# Fitting a minibinder to a Vagococcus DNA replication protein

The target is a DNA replication protein from Vagococcus, or possibly one domain of it.

Target sequence: MARVLSVIESSVLNLVPQGMDNRRNLKEIASLIDLDMRSIQEIINRLISYGVPICAFRGNNQSGVYIPTNQEELRLGTRAVKSQIKEMMIRVDRVEKADLINWKSAVVTTKQSELEV

The starting design is a helical minibinder of 89 residues.

Starting sequence: MDREAERRLYRLADRIGDPRFRRFVRRQIRRLAGVDPSSPEYYDVLVELYAGVYRAAGEVPPDSRDGRAAERMLEVMMALFQQFEIRQL

Structure prediction before any mutation:
């Protein structure tokens, strides 16, 4: 069932550009609507809760928001978070499964190898 | 935490058959709801919940009751991660 957006929700959504390369700074959106940053963030987060696929991009002087135009942009918009989560899970799994008694016998230092020609 | 996401996570938790998994999930949802959604602590709790659900999902068939509930929880939590990123802008 389609959700009917409020006037302010519709206005904010119309200012979120489609496409990652067109991303728009939140300060610009706030200025255009004459609301503070916290209000814009709250409205965008309500749109996300409604299922609108708004992604954040954080980079040097090019931070902003956008709506992905295809599945590849959607995957890119969530990739950094997913990668961090996977890396943390891999590290925890390795420590939990480590053989605390015998781990030293599983490795060989490379200094001896480097001295042999 | 987003009130719609909180309600959905609790409904999904109620579908979990494994009582240890269900207790873990319900405890973490409560922790998450009690933390400032803009804080680093919120992110840490969200990662803990996500990691726990992800690991539990890998231990069951994906088309099982707990597997389907876990998959839907991961989707809800990805939206919560995106909302966190918006709050950091």
């Amino acid at each position: 069932m389609a959700r009917v957006l409020s006037v302010i929700e519709s206005s904010v959504l119309n200012l979120v550009p489609q496409g990652m390369d067109n991303r728009r700074n939140l300060k610009e959106i706030a200025s255009l609507i004459d609301l503070d940053m916290r209000s814009i963030q709250e409205i965008i987060n309500r749109l996300i809760s409604y299922g609108v696929p708004i992604c954040a991009f954080r980079g040097n002087n090019q931070s902003g928001v956008y709506i992905p135009t295809n599945q590849e942009e959607l995957r890119l918009g969530t990739r950094a978070v997913k990668s961090q989560i996977k890396e943390m899970m891999i590290r925890v799994d390795r420590v939990e499964k480590a053989d605390l008694i015998n781990w030293k016998s599983a490795v060989v230092t490379t200094k001896q190898s480097e001295l042999e020609v | 935490m987003d009130r719609e996401a909180e309600r959905r996570l609790y409904r999904l938790a109620d579908r979990i058959g494994d009582p240890r998994f269900r207790r873990f999930v319900r405890r973490q949802i409560r922790r998450l709801a009690g933390v400032d959604p803009s804080s680093p602590e919120y992110y840490d709790v969200l990662v803990e919940l996500y990691a726990g659900v992800y690991r539990a999902a890998g231990e069951v068939p994906p088309d099982s009751r707990d597997g389907r509930a876990a998959e839907r929880m991961l989707e809800v939590m990805m939206a919560l991660f995106q909302q966190f990123e918006i709050r950091q802008l």

The site on the target has three main parts. One helix presents Arg38, Gln41, Asn45, Ile48 and Ser49. Another runs from Thr78 through Val81, Ile85, Met88 and Met89 to Asp93 and Glu96. Between them in the sequence lies a strand and loop carrying Cys55, Ala56 and Arg58. The binder approaches mainly with its third and fourth helices.

Every structure and binding change here comes from computation, and none has been observed in an experiment. Each variant is compared with the baseline, the best design up to that point.

## 1. R55K/R87Y

Applied to the baseline, R55K/R87Y is predicted to be binding-neutral. Binder Arg87, in the fourth helix, holds target Gln41 through a backbone hydrogen bond. Tyrosine keeps that bond and lays its ring against target Arg38, Gln41 and Glu42, while binder Asp36 gains a salt bridge to Arg38. In the third helix, Lys55 skims the target much as arginine does. The added contacts bring no clear gain, and the starting design remains the baseline.

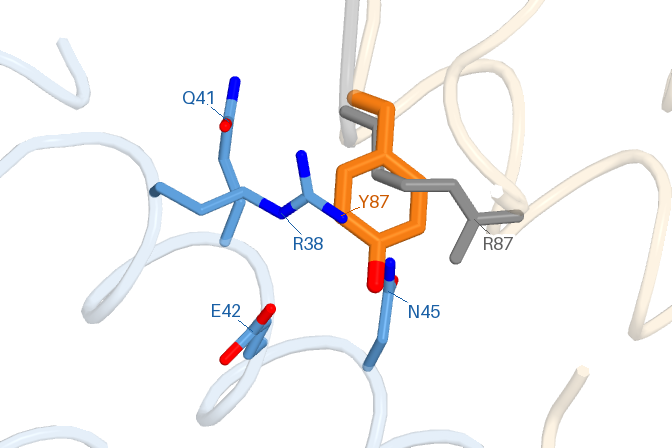
R87Y beside target Arg38, Gln41, Glu42 and Asn45, with the old side chain in gray, the new one in orange and target residues in blue. Each close-up shows one of several predicted models, with close polar atoms joined by dashes; only those that persist from model to model count as bonds in the text.

## 2. D2Q/I86V/R87E

The D2Q/I86V/R87E variant's affinity is estimated to be lower than the baseline's. It cannot be placed reliably on the target, so only the old contacts offer clues. Binder Asp2 is peripheral, but Ile86 nestles among target Gln41, Ile44, Asn45 and Ala56. Valine may underfill that space, and a glutamate at binder position 87 could repel target Glu42.

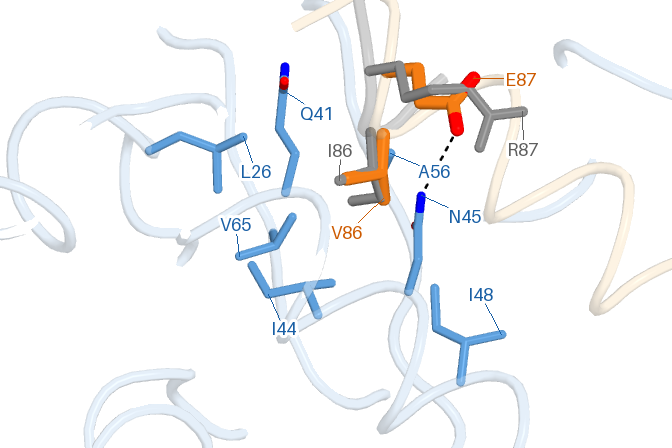
I86V and R87E, with target residues including Gln41, Ile44, Asn45 and Ala56.

## 3. D2K/Y54W

After D2K/Y54W, the binder is expected to bind more loosely. Its Asp2 only grazes target Ser49, while its Tyr54, in the third helix, rests on target Met89. Tryptophan's larger ring may fit poorly there, but the variant has no dependable bound structure, and the charge reversal at position 2 could also matter.

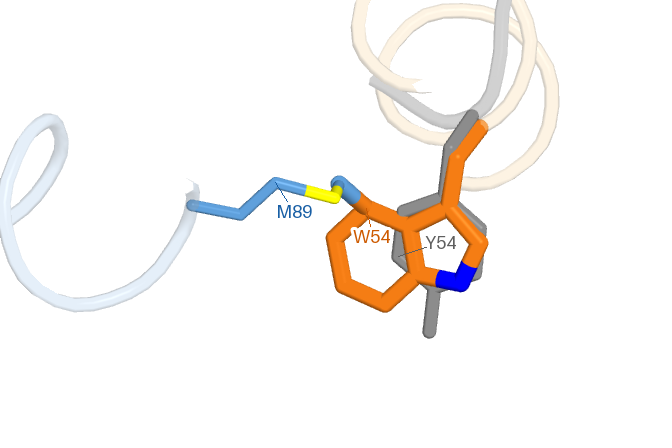
Y54W next to target Met89.

## 4. A51F/Q82V/Q83S

Applied to the baseline, A51F/Q82V/Q83S is predicted to disfavor binding, and its placement is uncertain. Binder Gln83 hydrogen-bonds with target Asn45 and lies against Ile48, a reach that serine probably lacks. Binder Ala51 and Gln82 make only light contact, although phenylalanine adds considerable bulk near target Met89 and β-branched valine is less comfortable in a helix.

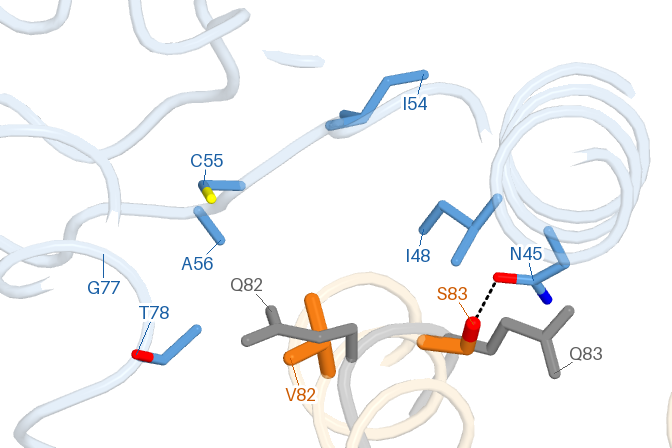
Q83S and Q82V, with target residues including Asn45, Ile48, Cys55 and Thr78.

## 5. Y50I/F81I/E85D

The estimated affinity of Y50I/F81I/E85D falls below the baseline's. Binder Tyr50 and Phe81 both cover target Ile85, with Phe81 also reaching Val81, and binder Glu85 forms a salt bridge with target Arg58. No trustworthy complex emerges for the variant. Smaller side chains plausibly leave the hydrophobic patch exposed and pull the carboxylate away from its partner.

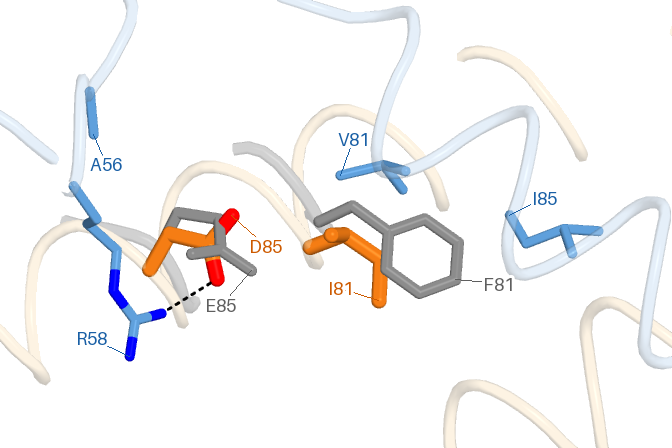
E85D and F81I, with target Ala56, Arg58, Val81 and Ile85.

## 6. Y54M/F81M/Q83S

With Y54M/F81M/Q83S, the binder likely binds more loosely, and the modelled arrangement is again unreliable. Flexible methionines replace the rings that meet target Met89, Val81 and Ile85, and serine shortens the side chain facing target Asn45. Binder Phe81 and Gln83 have now each been replaced in two losing variants, which suggests they matter without isolating either.

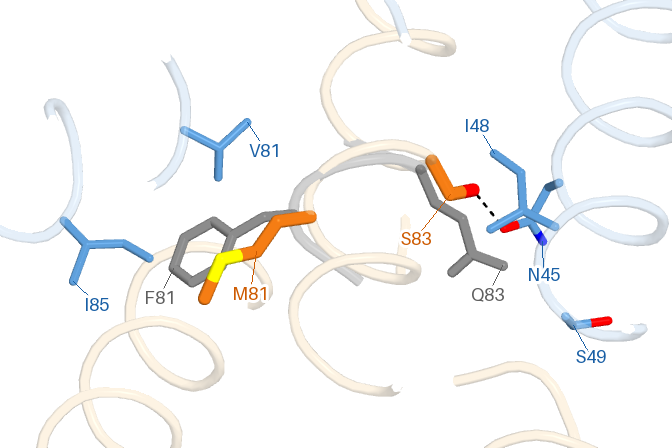
Q83S and F81M, with target Asn45, Ile48, Ser49, Val81 and Ile85.

## 7. V47L/E85D/L89H

Applied to the baseline, V47L/E85D/L89H disfavors binding in the prediction. The binder's last residue, Leu89, tucks against target Leu26, Ala56 and Arg58, a largely nonpolar nook that may suit histidine poorly. Aspartate again shortens the binder's link to Arg58, and leucine enlarges binder position 47 against target Met88. With no secure placement for the variant, these remain possibilities.

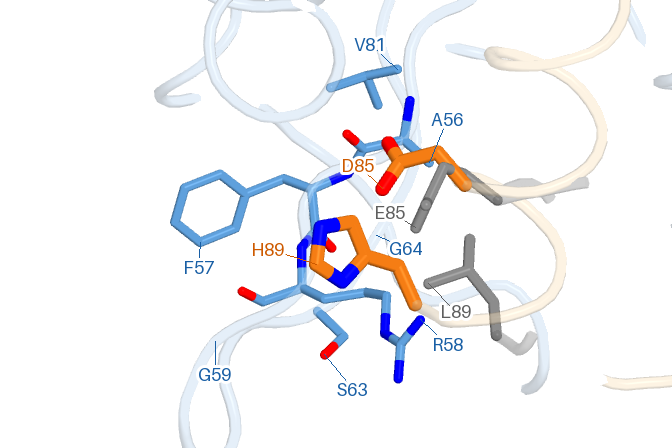
L89H and E85D laid onto the baseline's pose, with target residues including Ala56, Arg58, Gly64 and Val81.

## 8. M78F/Q82M/R87Y

The M78F/Q82M/R87Y variant's affinity is estimated to be higher than the baseline's. All three substitutions lie in the fourth helix. Where binder Met78 leans on target Lys82, phenylalanine also spreads across Thr78, Val81 and Ile85. Binder Met82 settles against target Cys55, Thr78 and Val81, in an area glutamine only brushes. Tyr87 repeats its contacts from variant 1, and the salt bridge from binder Asp36 returns.

Binder Tyr43 trades a hydrogen bond to target Gln84 for contact with Met88. Since R87Y appeared earlier in a neutral variant, better hydrophobic coverage from positions 78 and 82 is the likelier explanation. All three are carried forward.

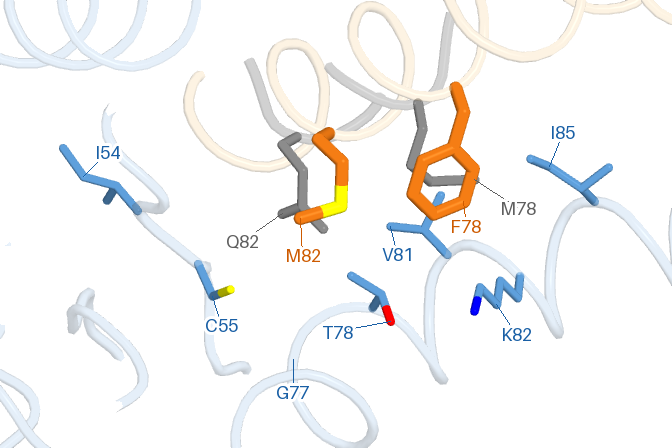
Q82M and M78F, with target residues including Cys55, Thr78, Val81, Lys82 and Ile85.

## 9. P19R/V47A/A79T

After P19R/V47A/A79T, the binder is expected to bind much more tightly. Its position 19, in the second helix, makes no lasting target contact as either residue. Ala47 meets target Met88 just as valine does, and Thr79 adds only a light touch on target Ile48. These contacts do not explain so large a gain. A smaller residue at 47 might let the helices sit closer, or the binder's own fold may benefit. This variant becomes the baseline.

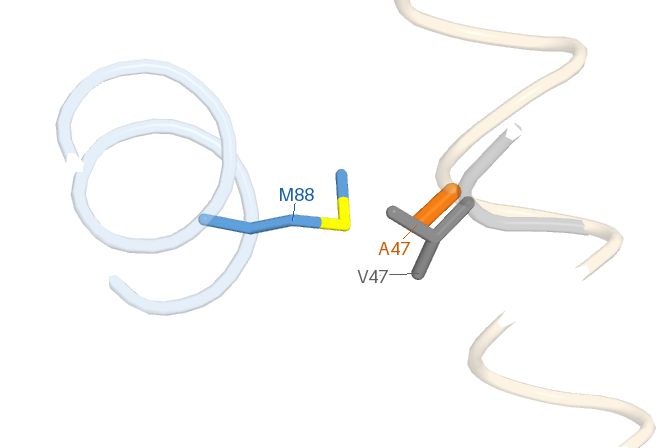
V47A beside target Met88.

## 10. D2F/D36E/P37E

Applied to the baseline, D2F/D36E/P37E is predicted to disfavor binding strongly. Binder Glu36 preserves the salt bridge to target Arg38, while Glu37 loses proline's faint contact with it. At the N-terminus, Phe2 skims target Asn45 instead of Ser49, and binder Met1 comes to rest on target Asn45 and Arg46. Losing proline might loosen the loop, but the contacts give no clear reason for the size of the drop.

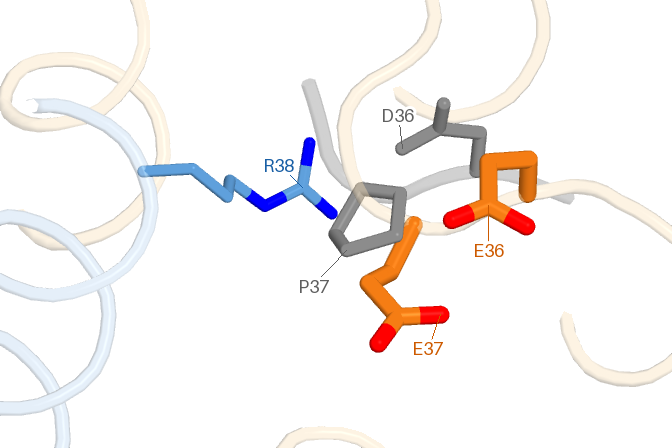
D36E and P37E near target Arg38.

## 11. A5Q/Y54R

The estimated affinity of A5Q/Y54R exceeds the baseline's. In the binder's first helix, Ala5 has no persistent partner, whereas glutamine is long and polar enough to hydrogen-bond with target Ser49. Binder Asp2 and Gln83 gain bonds to the same serine. Arg54 keeps tyrosine's contact with target Met89, presumably through its hydrocarbon stem, and binder Arg55 now lies against target Glu96. The network around Ser49 is a plausible source of the gain, and both substitutions are carried forward.

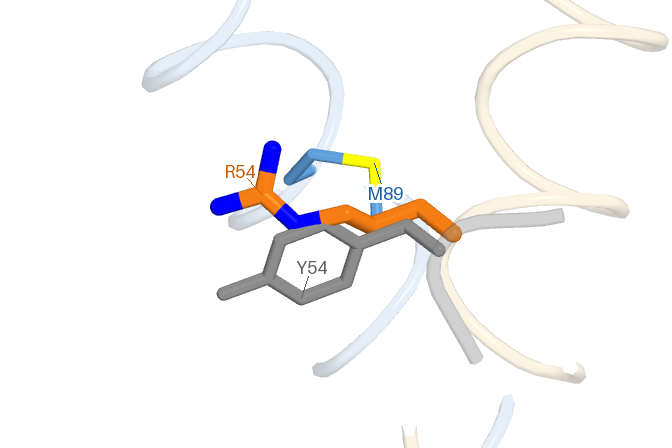
Y54R next to target Met89.

## 12. E4M/D36E/R54I

With E4M/D36E/R54I, predicted binding is looser. Binder Met4 gives up glutamate's salt bridge with target Arg3 and leans on Ser49 instead. The shorter Ile54 hardly reaches target Met89, and binder Arg55 no longer nestles against Glu96. Binder Glu36 still pairs with target Arg38, so the other two substitutions have the more visible costs.

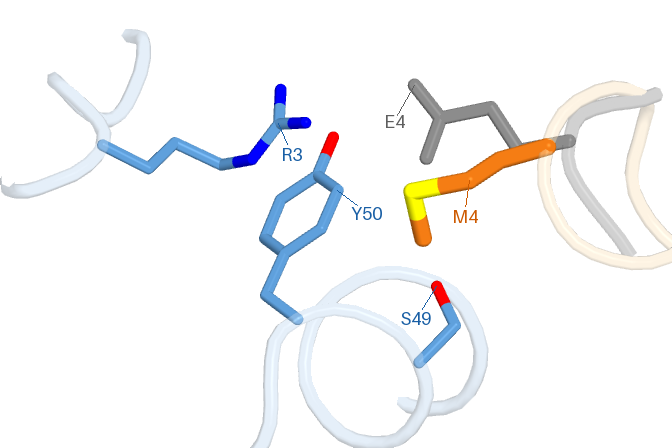
E4M with target Arg3, Ser49 and Tyr50.

## 13. R72A/F78L/Y87R

Applied to the baseline, R72A/F78L/Y87R is computed to disfavor binding heavily. Binder position 72 has no regular target contact either way. Leu78 retains target Lys82 but lets go of Thr78, Val81 and Ile85. Arg87 keeps only the backbone bond to target Gln41, the binder's Asp36 salt bridge disappears, and its Leu89 loses target Gly64. The result fits the idea that broad rings at 78 and 87 cover surface that these replacements cannot.

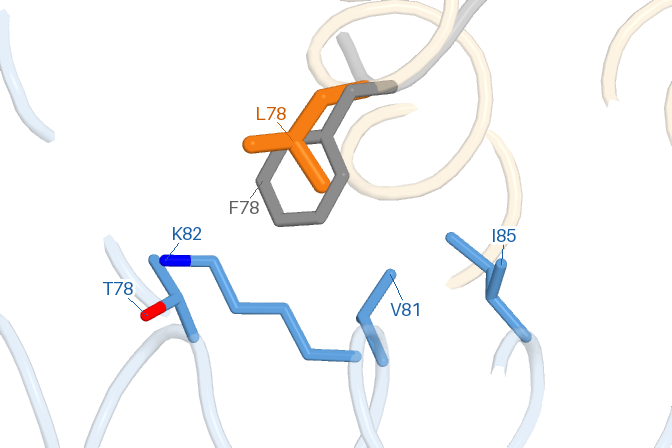
F78L with target Thr78, Val81, Lys82 and Ile85.

## 14. E4D/R55H

The E4D/R55H variant's affinity is estimated to be close to the baseline's. Binder Glu4 pairs with target Arg3, and binder Arg55 with target Asp93 and Glu96. Neither shorter replacement holds a stable contact. These salt bridges lie at the edges of the site, where competition from water may leave them worth little. The baseline is unchanged.

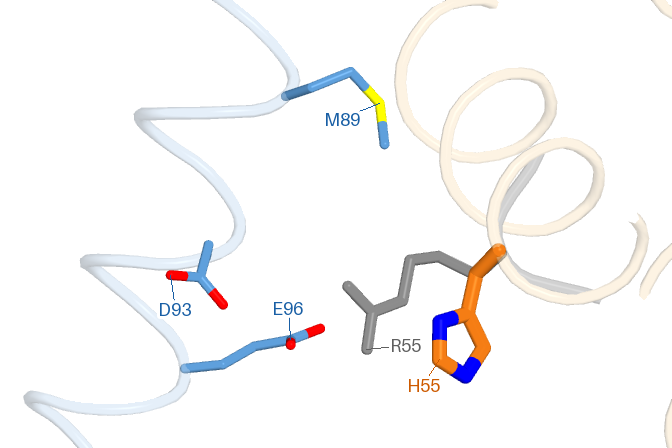
R55H with target Met89, Asp93 and Glu96.

## 15. R54Y/R55K

After R54Y/R55K, the binder likely binds as before. Its Tyr54 rests on target Met89 as arginine does, and its Lys55 keeps the salt bridge to target Glu96 while losing Asp93. That tyrosine returns at no evident cost hints that A5Q mattered more in variant 11, although it is never tested alone. The baseline keeps both arginines.

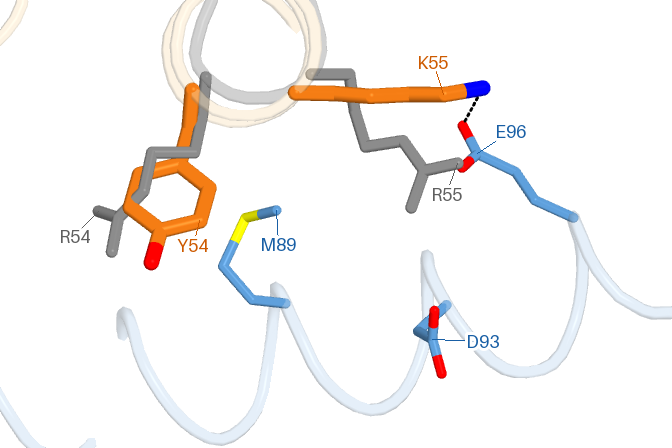
R55K and R54Y, with target Met89, Asp93 and Glu96.

## 16. Q83M/I86L/Y87L

Applied to the baseline, Q83M/I86L/Y87L is predicted to disfavor binding sharply, and no reliable complex is found. Methionine lacks the amide that binder Gln83 offers near target Asn45 and Ser49. Leucine branches differently from binder Ile86, which fits among target Gln41, Ile44, Asn45, Ile48 and Ala56, and it cannot supply Tyr87's flat ring. Hydrophobicity alone seems insufficient along this target helix.

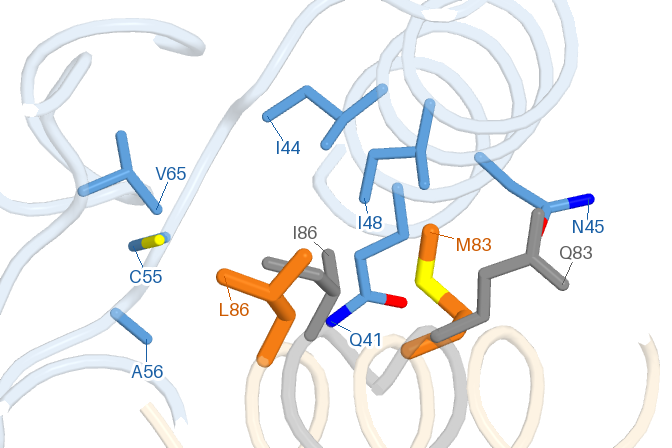
I86L and Q83M, with target residues including Gln41, Ile44, Asn45, Ile48 and Ala56.

## 17. R54F/T79V

The R54F/T79V variant's affinity is estimated to be lower than the baseline's. Binder Phe54 still meets target Met89, and Val79 grazes target Ile48 as threonine does, so the contacts leave the loss unexplained. Both substitutions remove a polar group, which may matter if these positions remain partly exposed to water.

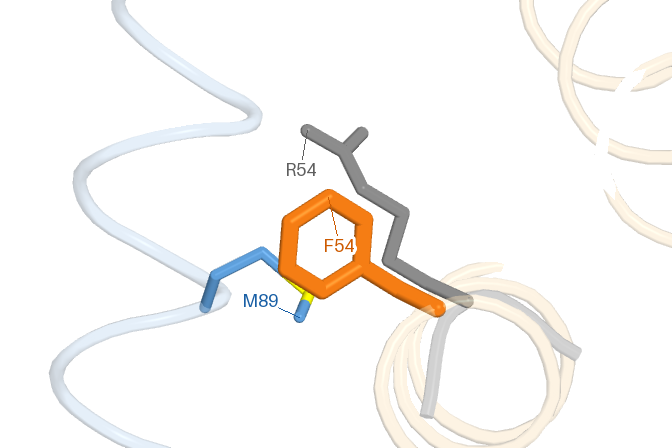
R54F beside target Met89.

## What this target wants

The best design is variant 11, which combines A5Q/P19R/V47A/Y54R/M78F/A79T/Q82M/R87Y. It is predicted to bind far better than the starting design, with a confidently modelled interface.

Final sequence: MDREQERRLYRLADRIGDRRFRRFVRRQIRRLAGVDPSSPEYYDVLAELYAGVRRAAGEVPPDSRDGRAAERMLEVMFTLFMQFEIYQL

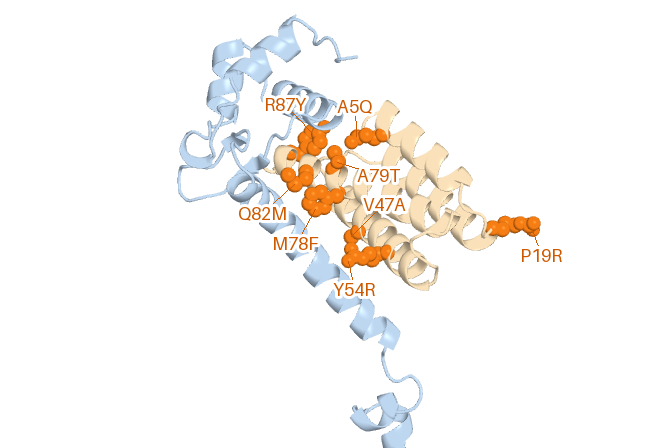
The final complex, with the target in pale blue, the binder in pale orange and side chains that differ from the start as orange spheres.

The predictions favor broad hydrophobic coverage of the target helix running from Thr78 to Met89. On the binder, that means aromatic rings at 50, 78 and 81, methionine at 82, and small residues at 47 and 51. At 54, arginine and tyrosine both serve, each offering a nonpolar body and a polar tip.

Along the target's Arg38 to Ser49 helix, the predictions favor shape combined with hydrogen bonding: binder Gln83, Ile86 and Tyr87, with Gln5 and Asp2 reaching Ser49. Binder Glu85 and Leu89 complete the interface around target Arg58. The salt bridges from binder positions 4 and 55 appear dispensable, while Arg19, Ala47 and Thr79 are worth keeping together even though their benefit is unexplained.

The changes to avoid are shrinking the central rings, shortening Gln83 or Glu85, reshaping Ile86, and swapping the polar residues at 54, 79 or 83 for nonpolar ones. Because every variant changes several residues at once, these predicted preferences are firmer for the combinations than for any single position.